A nanobody against a DRBM domain-containing protein from Suillus

The target is a DRBM domain-containing protein from the fungus Suillus, and the sequence used here may be only one domain of it. DRBM domains are small folds of helices and strands best known for binding double-stranded RNA.

Target sequence: MSGDNHPRMRLNNEFQRIYGSSAPNHVRWEVYSEGPPNASTWHATIFVDDQNYSYASAPTRGAARDAAAQQACERLRRDGSTGSN

The site considered here brings together several kinds of surface. Phe15, Ile18, Tyr19, Val48, Tyr53 and Leu76 offer hydrophobic and aromatic side chains from the helices and strands. Around them lie acidic residues (Asp49, Asp50, Asp79), basic ones (Arg75, Arg77, Arg78), and polar or small ones such as Asn25, His26, Gln51, Gly80, Ser81 and Asn85. A binder therefore meets a greasy patch with a charged and polar rim.

The binder is a nanobody, a single antibody domain that recognizes its target mainly through three loops, CDR1, CDR2 and CDR3. Residues in both proteins are numbered sequentially along the chain shown.

Starting nanobody sequence: QVQLQESGGGLVMTGGSLRLSCAVSGRTLTTRIMAWFRQAPGKEREFVSGMLLFIGITYSADSVKDRFTISRDKTKNTVYLQMNSLKPEDTAVYYCAARTRITSLRDVKVEDFDYWGQGTQVTVSS

Predicted structure:
């Protein structure tokens, strides 16, 4: 199964690998929009253990969430332990 | 299985800075959390700052969060504690600790850590 086109699913899989079944207790989203309906900017922030982990904005809710999830996946690869798990 | 060795302690004047190092060796692939604790004379060992190695987030005690920064060098298996704006109440033996199970850093206790270094003395004088 190719999951690389679904950054939110990929991120969920990583958090399940790290936290197991308790992952929902550690990860929280804040998603909101600003501006008029025909020119909205959507903001998506992911918090891990109450710390701002990633943020993105986009013209649609889905795009903002996907971009924030992609940035979180990139942060996991960059900041996570390689070989020292 | 995991060996930890602190260095970088010493005597420093109030307002000064120190960087502590914790060299990590042995079975480092199982380590999930690295943290710094400190113990002042007559006091209990207390949490200072920690890092969840898998996701790279950090947490510091409120008393130090704007002055101390935990970091690491993945290529050297070394964790650091940068201590700035030091005060006499920061005087303590500083310990590096490692935990092989992942949990939140918001409710850490001394009992939760599996491996400890021998400690390095930090003394902050007037």
């Amino acid at each position: 199964m190719s999951g690389d086109n679904h950054p939110r699913m990929r991120l969920n899989n990583e958090f399940q690998r790290i936290y197991g079944s308790s992952a929902p207790n550690h990860v929280r989203w804040e998603v909101y929009s600003e501006g008029p309906p025909n020119a909205s900017t959507w903001h998506a922030t992911i918090f891990v253990d109450d710390q701002n982990y990633s943020y993105a904005s986009a013209p649609t809710r889905g795009a903002a969430r996907d971009a924030a999830a992609q940035q979180a996946c990139e942060r996991l690869r960059r900041d996570g332990s390689t070989g020292s798990n | 299985q995991v060996q930890l060795q602190e260095s970088g302690g010493g005597l420093v004047m109030t307002g000064g800075s120190l960087r502590l190092s914790c060299a990590v060796s042995g079975r480092t692939l199982t380590t999930r959390i690295m943290a710094w604790f400190r113990q002042a004379p007559g006091k209990e060992r207390e949490f200072v700052s920690g890092m969840l190695l898998f996701i790279g987030i950090t947490y510091s005690a409120d008393s130090v969060k704007d002055r101390f920064t935990i970091s690491r060098d993945k290529t050297k298996n070394t964790v650091y504690l940068q201590m700035n704006s030091l005060k006499p109440e920061d005087t303590a033996v500083y310990y590096c600790a490692a935990r092989t199970r992942i949990t939140s850093l918001r409710d850490v206790k001394v009992e939760d850590f599996d491996y400890w270094g021998q400690g390095t003395q930090v003394t902050v004088s007037s």

Every structure and every binding outcome described here was computed, not measured. In the starting model the nanobody was not placed reliably on the target, so its contacts could not be described at the outset.

The first round combined two mutations, threonine 58 to tyrosine in CDR2 and arginine 106 to aspartate in CDR3. With no dependable placement, neither old residue could be assigned a partner. The double mutant was predicted to bind worse, and the working design stayed as it was. The new residues had no reliable contacts either. One possible cause is the reversal of charge at 106, since the target's site includes acidic residues, but the pair was not separated.

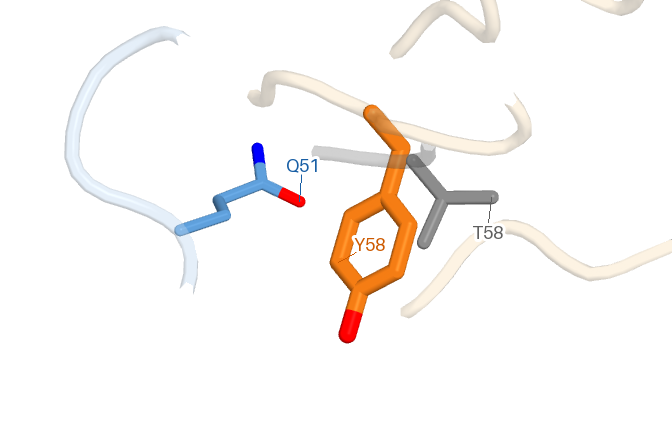
Close-up of threonine 58 to tyrosine near target residue Gln51, with the old side chain in gray, the new one in orange and the target's residue in blue. The close-ups each come from a single predicted structure, whose polar contacts are dashed; the text counts only contacts that most of the models share.

The second round carried one mutation, arginine 106 to glycine, again at a CDR3 position whose contacts were unknown. It ranked worse than the working design, which was kept. The model still gave no trustworthy contacts. Because this mutation stood alone, the predicted loss belongs to position 106. Glycine removes the whole side chain, and with it any interaction the arginine might have made, which is a plausible reason.

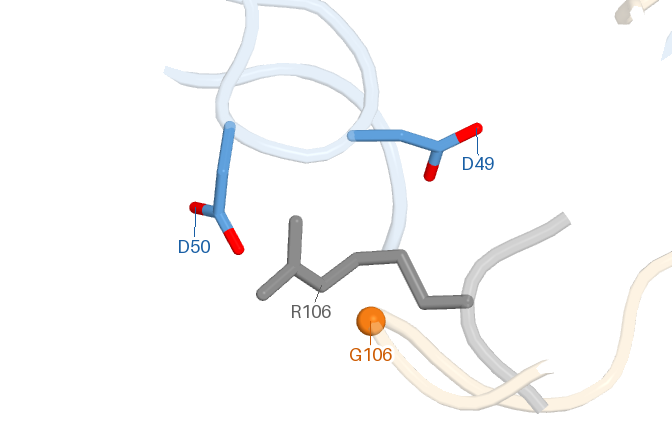
Close-up of arginine 106 to glycine, with target residues Asp49 and Asp50.

In the third round, tyrosine 59 in CDR2 was changed to leucine. This swaps an aromatic ring with a hydroxyl group for a smaller, purely greasy side chain. What the tyrosine touched was not known. Predicted binding was essentially unchanged, and the working design was retained. Leucine's surroundings were equally unresolved, so the contacts offer no explanation.

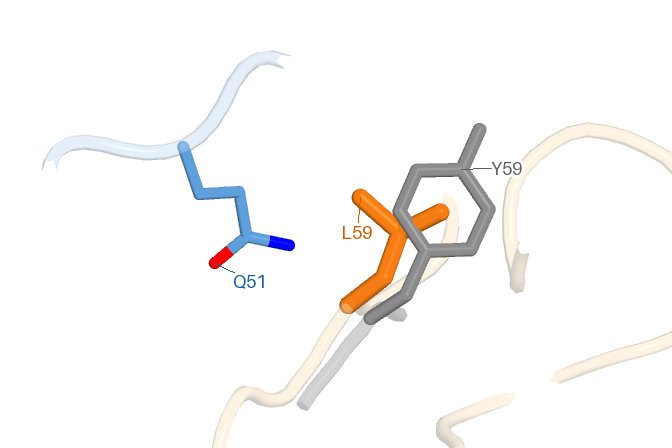
Close-up of tyrosine 59 to leucine, with target residue Gln51.

The fourth round paired glycine 56 to lysine in CDR2 with arginine 106 to serine in CDR3. One mutation added a long, positively charged side chain, while the other replaced such a chain with a short polar one. Neither original residue had a contact that could be stated. Predicted binding was reduced, and the pair was not carried forward. Its contacts remained undefined. Losing the reach and charge of arginine may have contributed, but the effect of lysine 56 cannot be told apart from it.

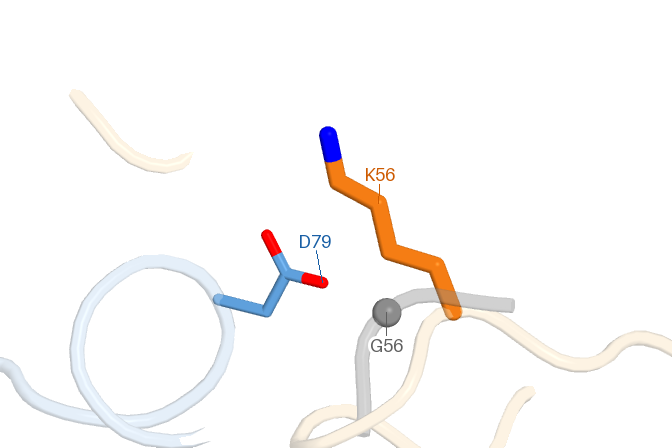
Close-up of glycine 56 to lysine, with target residue Asp79.

The fifth round again changed two CDR2 positions: phenylalanine 54 to aspartate and threonine 58 to serine. The old residues, a large aromatic and a small polar one, still had no assignable partners. This pair was predicted to bind better and became the working design. The nanobody now had a placement in which contacts could be read. Aspartate 54 lay against the target's Ile18, and its backbone hydrogen-bonded to the backbone of Ser81. The backbone of serine 58 hydrogen-bonded to Gln51. Aspartate may suit the polar surroundings of Ser81 better than a bulky ring, though the credit is shared by the pair.

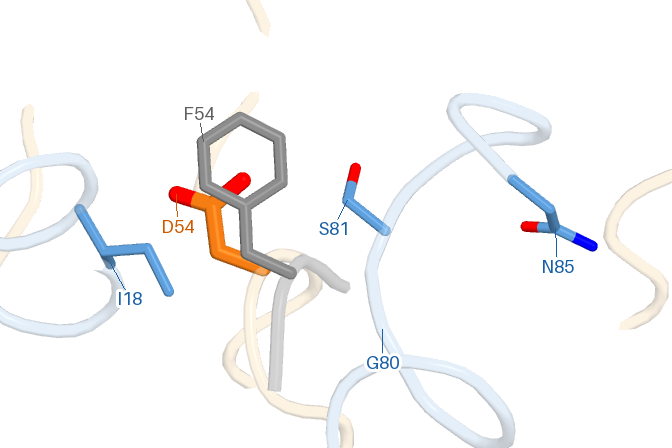
Close-up of phenylalanine 54 to aspartate, with target residues Ile18, Gly80, Ser81 and Asn85.

Round six joined leucine 52 to asparagine with isoleucine 55 to valine, both in CDR2. Leucine 52 made only slight contact with the target's Tyr19 and Asp49. Isoleucine 55 sat among Ile18, Tyr19, Val48, Tyr53 and Leu76, and its backbone hydrogen-bonded to Tyr53. The double mutant ranked better and was carried forward. Asparagine 52 kept the same slight contacts. Valine 55 kept the backbone bond and its hydrophobic neighbors except Ile18, while the binder's isoleucine 57 now also reached Asp49. Valine is smaller but still greasy, which may let it fit this patch comfortably. The two mutations were not tested apart.

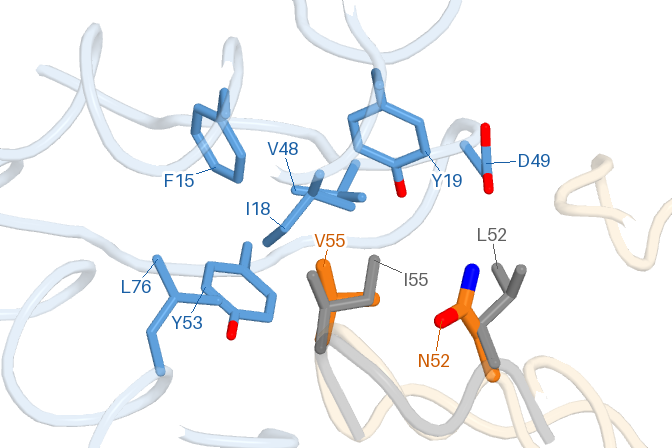
Close-up of isoleucine 55 to valine and leucine 52 to asparagine, with target residues Phe15, Ile18, Tyr19, Val48, Asp49, Tyr53 and Leu76.

Round seven returned to position 106, this time with arginine to asparagine as the only mutation. The arginine now had a visible role, a salt bridge with the target's Asp50. Predicted binding was about the same, so the working design did not change. Asparagine made only a light contact with Asp50. It cannot form a salt bridge, but it is polar and may partly satisfy the acidic neighbor. The modelled salt bridge, then, did not seem decisive in this setting.

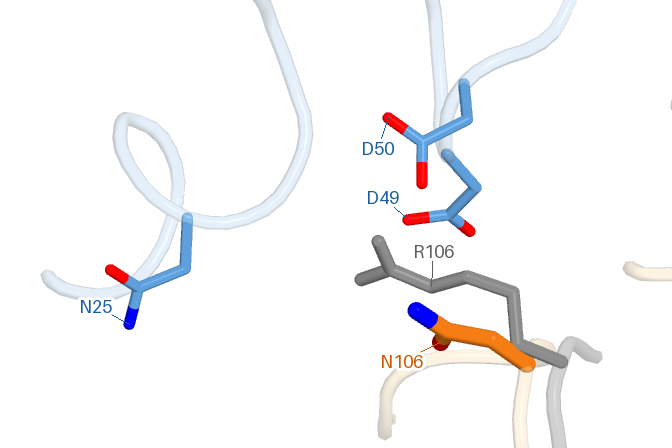
Close-up of arginine 106 to asparagine, with target residues Asn25, Asp49 and Asp50.

Round eight brought back tyrosine 59 to leucine, now in the changed CDR2. The tyrosine grazed the target's Gln51 and did little else. This time the mutation was predicted to bind better, and leucine 59 entered the working design. The new side chain touched Gln51 just as lightly. The contacts therefore do not explain the gain. The same substitution had made no clear difference in the starting design, so its predicted value seems to depend on the residues around it.

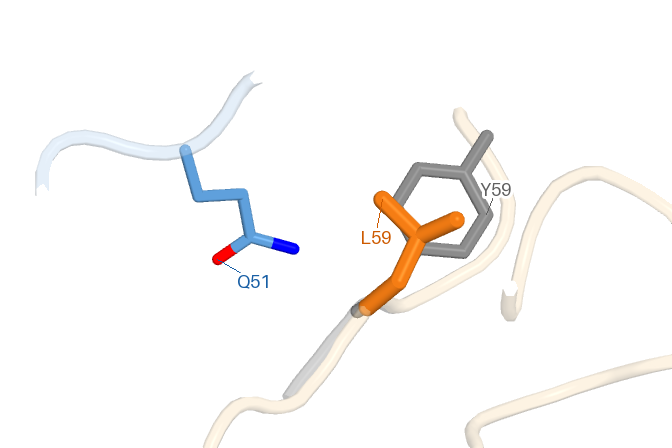
Close-up of tyrosine 59 to leucine in the later design, with target residue Gln51.

In round nine, isoleucine 57 in CDR2 was changed to glutamine. The isoleucine rested against the target's Val48, Asp49 and Tyr53. The variant ranked far worse and was set aside. Its placement on the target was no longer dependable, so no contacts can be given for glutamine. Putting a polar side chain where a greasy one met Val48 and Tyr53 is a likely reason, and with a single mutation the predicted loss can be assigned to this position.

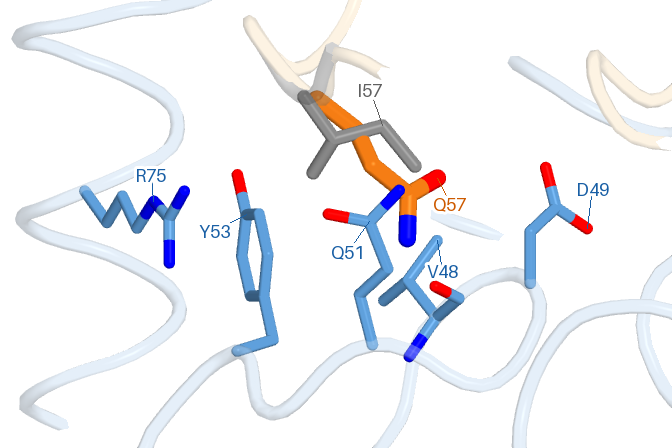
Close-up of isoleucine 57 to glutamine, the variant laid onto the earlier design's pose, with target residues Val48, Asp49, Gln51, Tyr53 and Arg75.

Round ten combined leucine 29 to isoleucine in CDR1 with valine 55 to phenylalanine in CDR2. Leucine 29 lay against the target's Asn85. Valine 55 nestled against Tyr19, Tyr53 and Leu76, with its backbone bonded to Tyr53. The pair was predicted to bind far worse, and the working design held. Phenylalanine 55 actually touched more of the target, adding Phe15, Ile18 and Val48, and kept the backbone bond. Isoleucine 29, however, had no lasting contact, and the side chain of the binder's arginine 72 lost its hydrogen bond to the backbone of Gly80. The larger ring may have disturbed the fit nearby, but the pair leaves this unsettled.

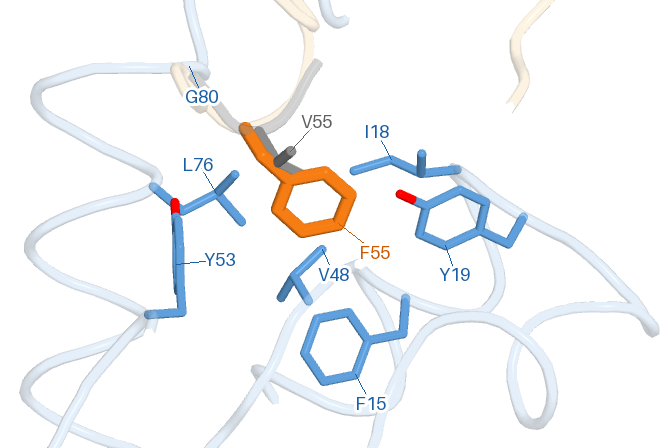
Close-up of valine 55 to phenylalanine, with target residues Phe15, Ile18, Tyr19, Val48, Tyr53, Leu76 and Gly80.

Round eleven made two conservative changes, isoleucine 57 to valine in CDR2 and isoleucine 102 to leucine in CDR3. Isoleucine 57 had its contacts with Val48, Asp49 and Tyr53, and isoleucine 102 leaned on Tyr19. Predicted binding was greatly reduced, so neither mutation was kept. Valine 57 touched Gln51 and Tyr53 but no longer Val48 or Asp49. Leucine 102 kept Tyr19 and added Ile18, and the side chain of lysine 74 gained a hydrogen bond to the backbone of Gly83. The shorter side chain at 57 may fill its place less well, although the loss looks large for such small changes.

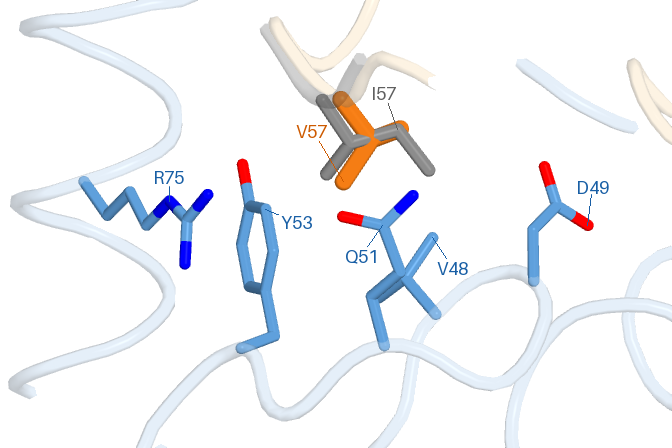
Close-up of isoleucine 57 to valine, with target residues Val48, Asp49, Gln51, Tyr53 and Arg75.

Round twelve paired aspartate 54 to glutamate with arginine 106 to glutamate. Aspartate 54 touched Ile18 and shared a backbone-to-backbone hydrogen bond with Ser81, while arginine 106 lightly met Asp49 and Asp50. The variant ranked far worse and went no further. The model no longer placed it reliably, so the glutamates have no contacts to report. At 106, a negative charge facing two aspartates would be expected to repel, which may account for part of the result. The longer acid at 54 could also matter, but was not isolated.

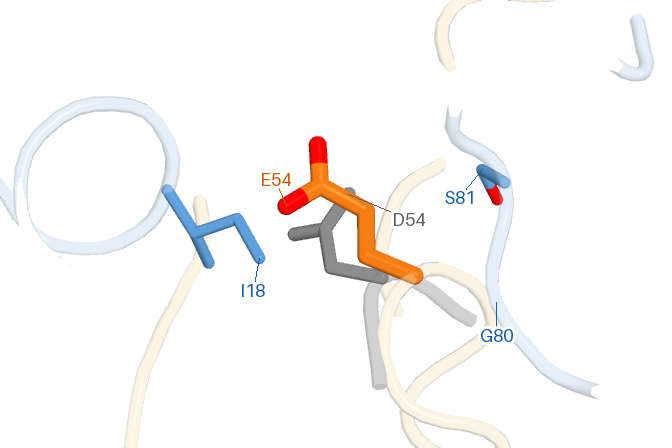
Close-up of aspartate 54 to glutamate, the variant laid onto the earlier design's pose, with target residues Ile18, Gly80 and Ser81.

Round thirteen put asparagine in place of valine 55 and histidine in place of arginine 106. The valine sat against Tyr19, Tyr53 and Leu76 and made its backbone bond to Tyr53; the arginine brushed Asp49 and Asp50. Predicted binding was far worse, and the working design remained. Once more the variant had no dependable placement. A polar amide is a poor match for the hydrophobic surroundings of position 55, a probable contributor, but histidine 106 changed at the same time.

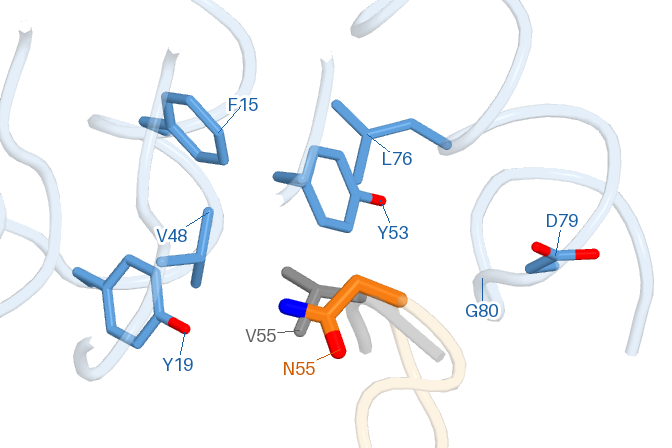
Close-up of valine 55 to asparagine, the variant laid onto the earlier design's pose, with target residues Phe15, Tyr19, Val48, Tyr53, Leu76, Asp79 and Gly80.

Round fourteen made three mutations: aspartate 54 to tyrosine, serine 58 to histidine and isoleucine 102 to tyrosine. The old residues met, in turn, Ile18 and the backbone of Ser81, Gln51 through a backbone hydrogen bond, and Tyr19. The triple mutant was predicted to bind far worse and was dropped. Yet both backbone bonds survived, tyrosine 54 added side-chain contact with Ser81, and tyrosine 102 reached Ile18 as well as Tyr19. The listed contacts do not explain the loss. Three bulkier side chains may have cost something in fit, but no one of them can be blamed.

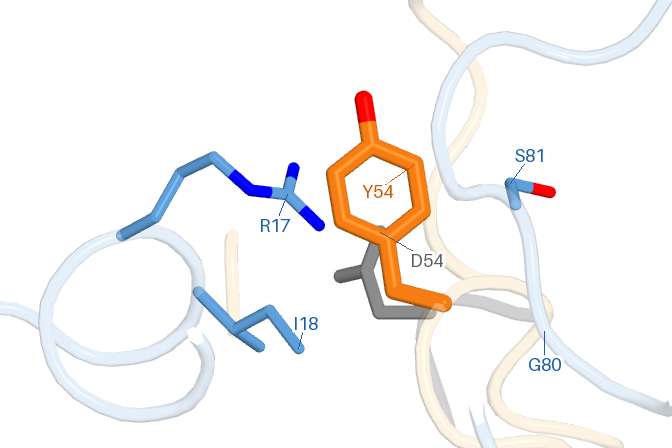
Close-up of aspartate 54 to tyrosine, with target residues Arg17, Ile18, Gly80 and Ser81.

Round fifteen changed valine 55 to isoleucine and leucine 59 to isoleucine. Valine 55 had its place beside Tyr19, Tyr53 and Leu76, with the backbone bond to Tyr53, and leucine 59 skimmed Gln51. This pair ranked far worse, leaving the working design in place. Isoleucine 55 kept the backbone bond and met Ile18, Val48, Tyr53 and Leu76, but not Tyr19. Isoleucine 59 still only skimmed Gln51. Both mutations preserved hydrophobic character, so greasiness alone does not secure a good prediction; shape may matter, though the contacts do not prove it.

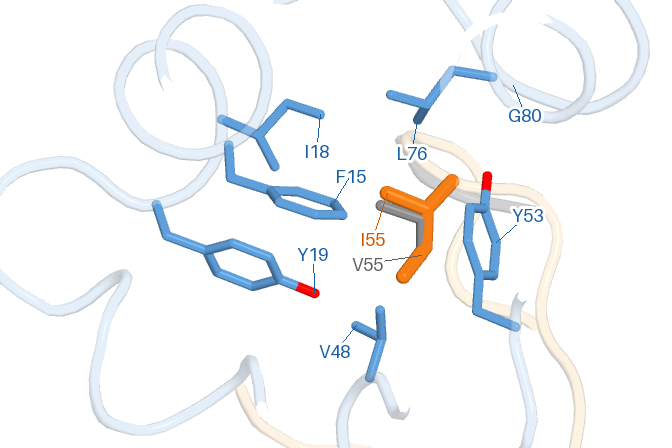
Close-up of valine 55 to isoleucine, with target residues Phe15, Ile18, Tyr19, Val48, Tyr53, Leu76 and Gly80.

Round sixteen combined leucine 29 to serine, aspartate 54 to isoleucine and valine 55 to isoleucine. The originals contacted Asn85, Ile18 with Ser81, and the Tyr19, Tyr53 and Leu76 cluster, respectively. Predicted binding fell sharply, and the working design was unchanged. Serine 29 had no stable contact. Isoleucine 54 kept both the touch on Ile18 and the backbone bond to Ser81. Isoleucine 55 met Ile18, Val48 and Leu76 and kept its backbone bond to Tyr53. The side chain of arginine 32 lost its hydrogen bond to the backbone of Ile18. Those lost contacts may have contributed, without showing which mutation mattered most.

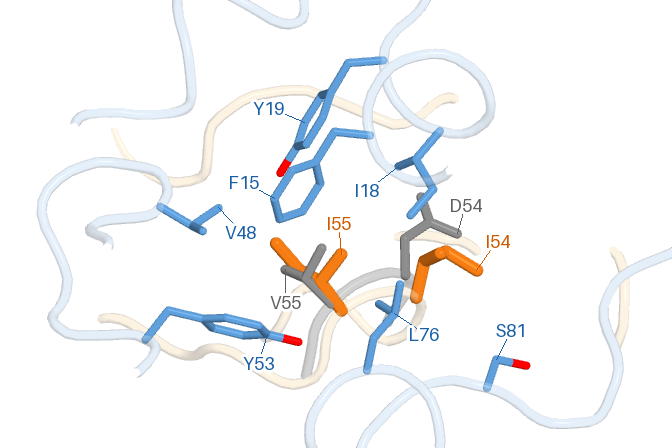
Close-up of valine 55 to isoleucine and aspartate 54 to isoleucine, with target residues Phe15, Ile18, Tyr19, Val48, Tyr53, Leu76 and Ser81.

Round seventeen brought together leucine 29 to methionine, serine 58 to asparagine and leucine 105 to valine, the last in CDR3. Leucine 29 lay on Asn85, serine 58 used its backbone to bond Gln51, and leucine 105 lightly touched Asp49. The combination ranked worse and was not adopted. Methionine 29 had no steady contact. Asparagine 58 kept the backbone bond, and valine 105 gained both a fuller contact and a backbone hydrogen bond with Asp49. The missing contact at 29 is the one visible loss and may be part of the reason.

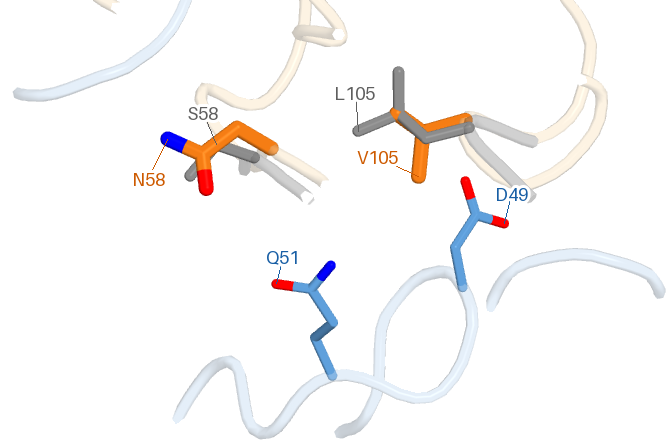
Close-up of leucine 105 to valine and serine 58 to asparagine, with target residues Asp49 and Gln51.

Round eighteen changed leucine 29 to asparagine, arginine 99 to serine and serine 104 to aspartate. Leucine 29 rested on Asn85, arginine 99 had no steady contact, and serine 104 slightly touched His26 and Asp49. The triple mutant was predicted to bind better and was carried forward. Asparagine 29 still grazed Asn85, and serine 99 touched nothing steadily. Aspartate 104 settled against His26, though close to the like charge of Asp49. Nearby, threonine 103 took up contact with Tyr19 as isoleucine 102 lost it, and arginine 106 formed a salt bridge with Asp49. That ion pair may help offset the crowding of negative charge, but the gain belongs to the three mutations together.

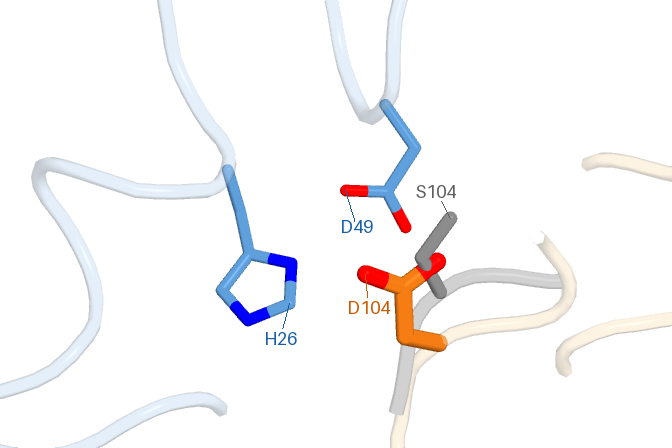
Close-up of serine 104 to aspartate, with target residues His26 and Asp49.

The design from round eighteen was the best overall, and was predicted to bind far better than the starting nanobody.

Best nanobody sequence: QVQLQESGGGLVMTGGSLRLSCAVSGRTNTTRIMAWFRQAPGKEREFVSGMNLDVGISLSADSVKDRFTISRDKTKNTVYLQMNSLKPEDTAVYYCAASTRITDLRDVKVEDFDYWGQGTQVTVSS

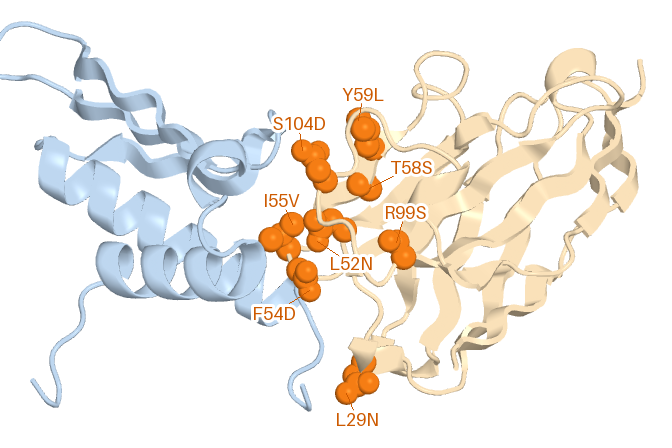
The whole final complex, with the target in pale blue, the binder in pale orange and the side chains that differ from the start shown as orange spheres.

The model of this complex is only moderately certain, and whether the nanobody truly binds is unknown. Within that limit, the predictions favor a CDR2 that combines backbone hydrogen bonds with small or medium hydrophobic side chains. Position 57 is the clearest case: isoleucine meets Val48 and Tyr53, and glutamine alone was strongly disfavored. Valine there also fared badly, though alongside another mutation. At 55, valine suits the patch of Ile18, Tyr19, Tyr53 and Leu76. Phenylalanine, asparagine and isoleucine all appeared in much poorer combinations, so both polarity and added bulk look risky, if unproven singly.

At 54, aspartate beside Ile18 and Ser81 is favored over the glutamate, tyrosine and isoleucine combinations tried. Serine 58 is compatible with the backbone bond to Gln51, but histidine and asparagine kept that bond in weaker-ranked designs, so the bond alone is not enough. Leucine at 59 helped only in the later setting, for reasons the contacts do not reveal.

In CDR3, arginine 106 suits the acidic pair Asp49 and Asp50. Glycine was predicted to be worse, asparagine about equal, and acidic replacements appeared only in poorer combinations, so a negative charge there is best avoided. Aspartate 104 beside His26 is promising but lies near Asp49 and was not tested alone. At the edges, the side chains of arginine 32, arginine 72 and lysine 74 hydrogen-bond to the target's backbone at Ile18, Asp79, and Arg78 and Gly80, respectively, and are worth preserving. Overall, the predictions favor a compact greasy center, a positive charge toward the aspartates, and caution about changing several contact residues at once.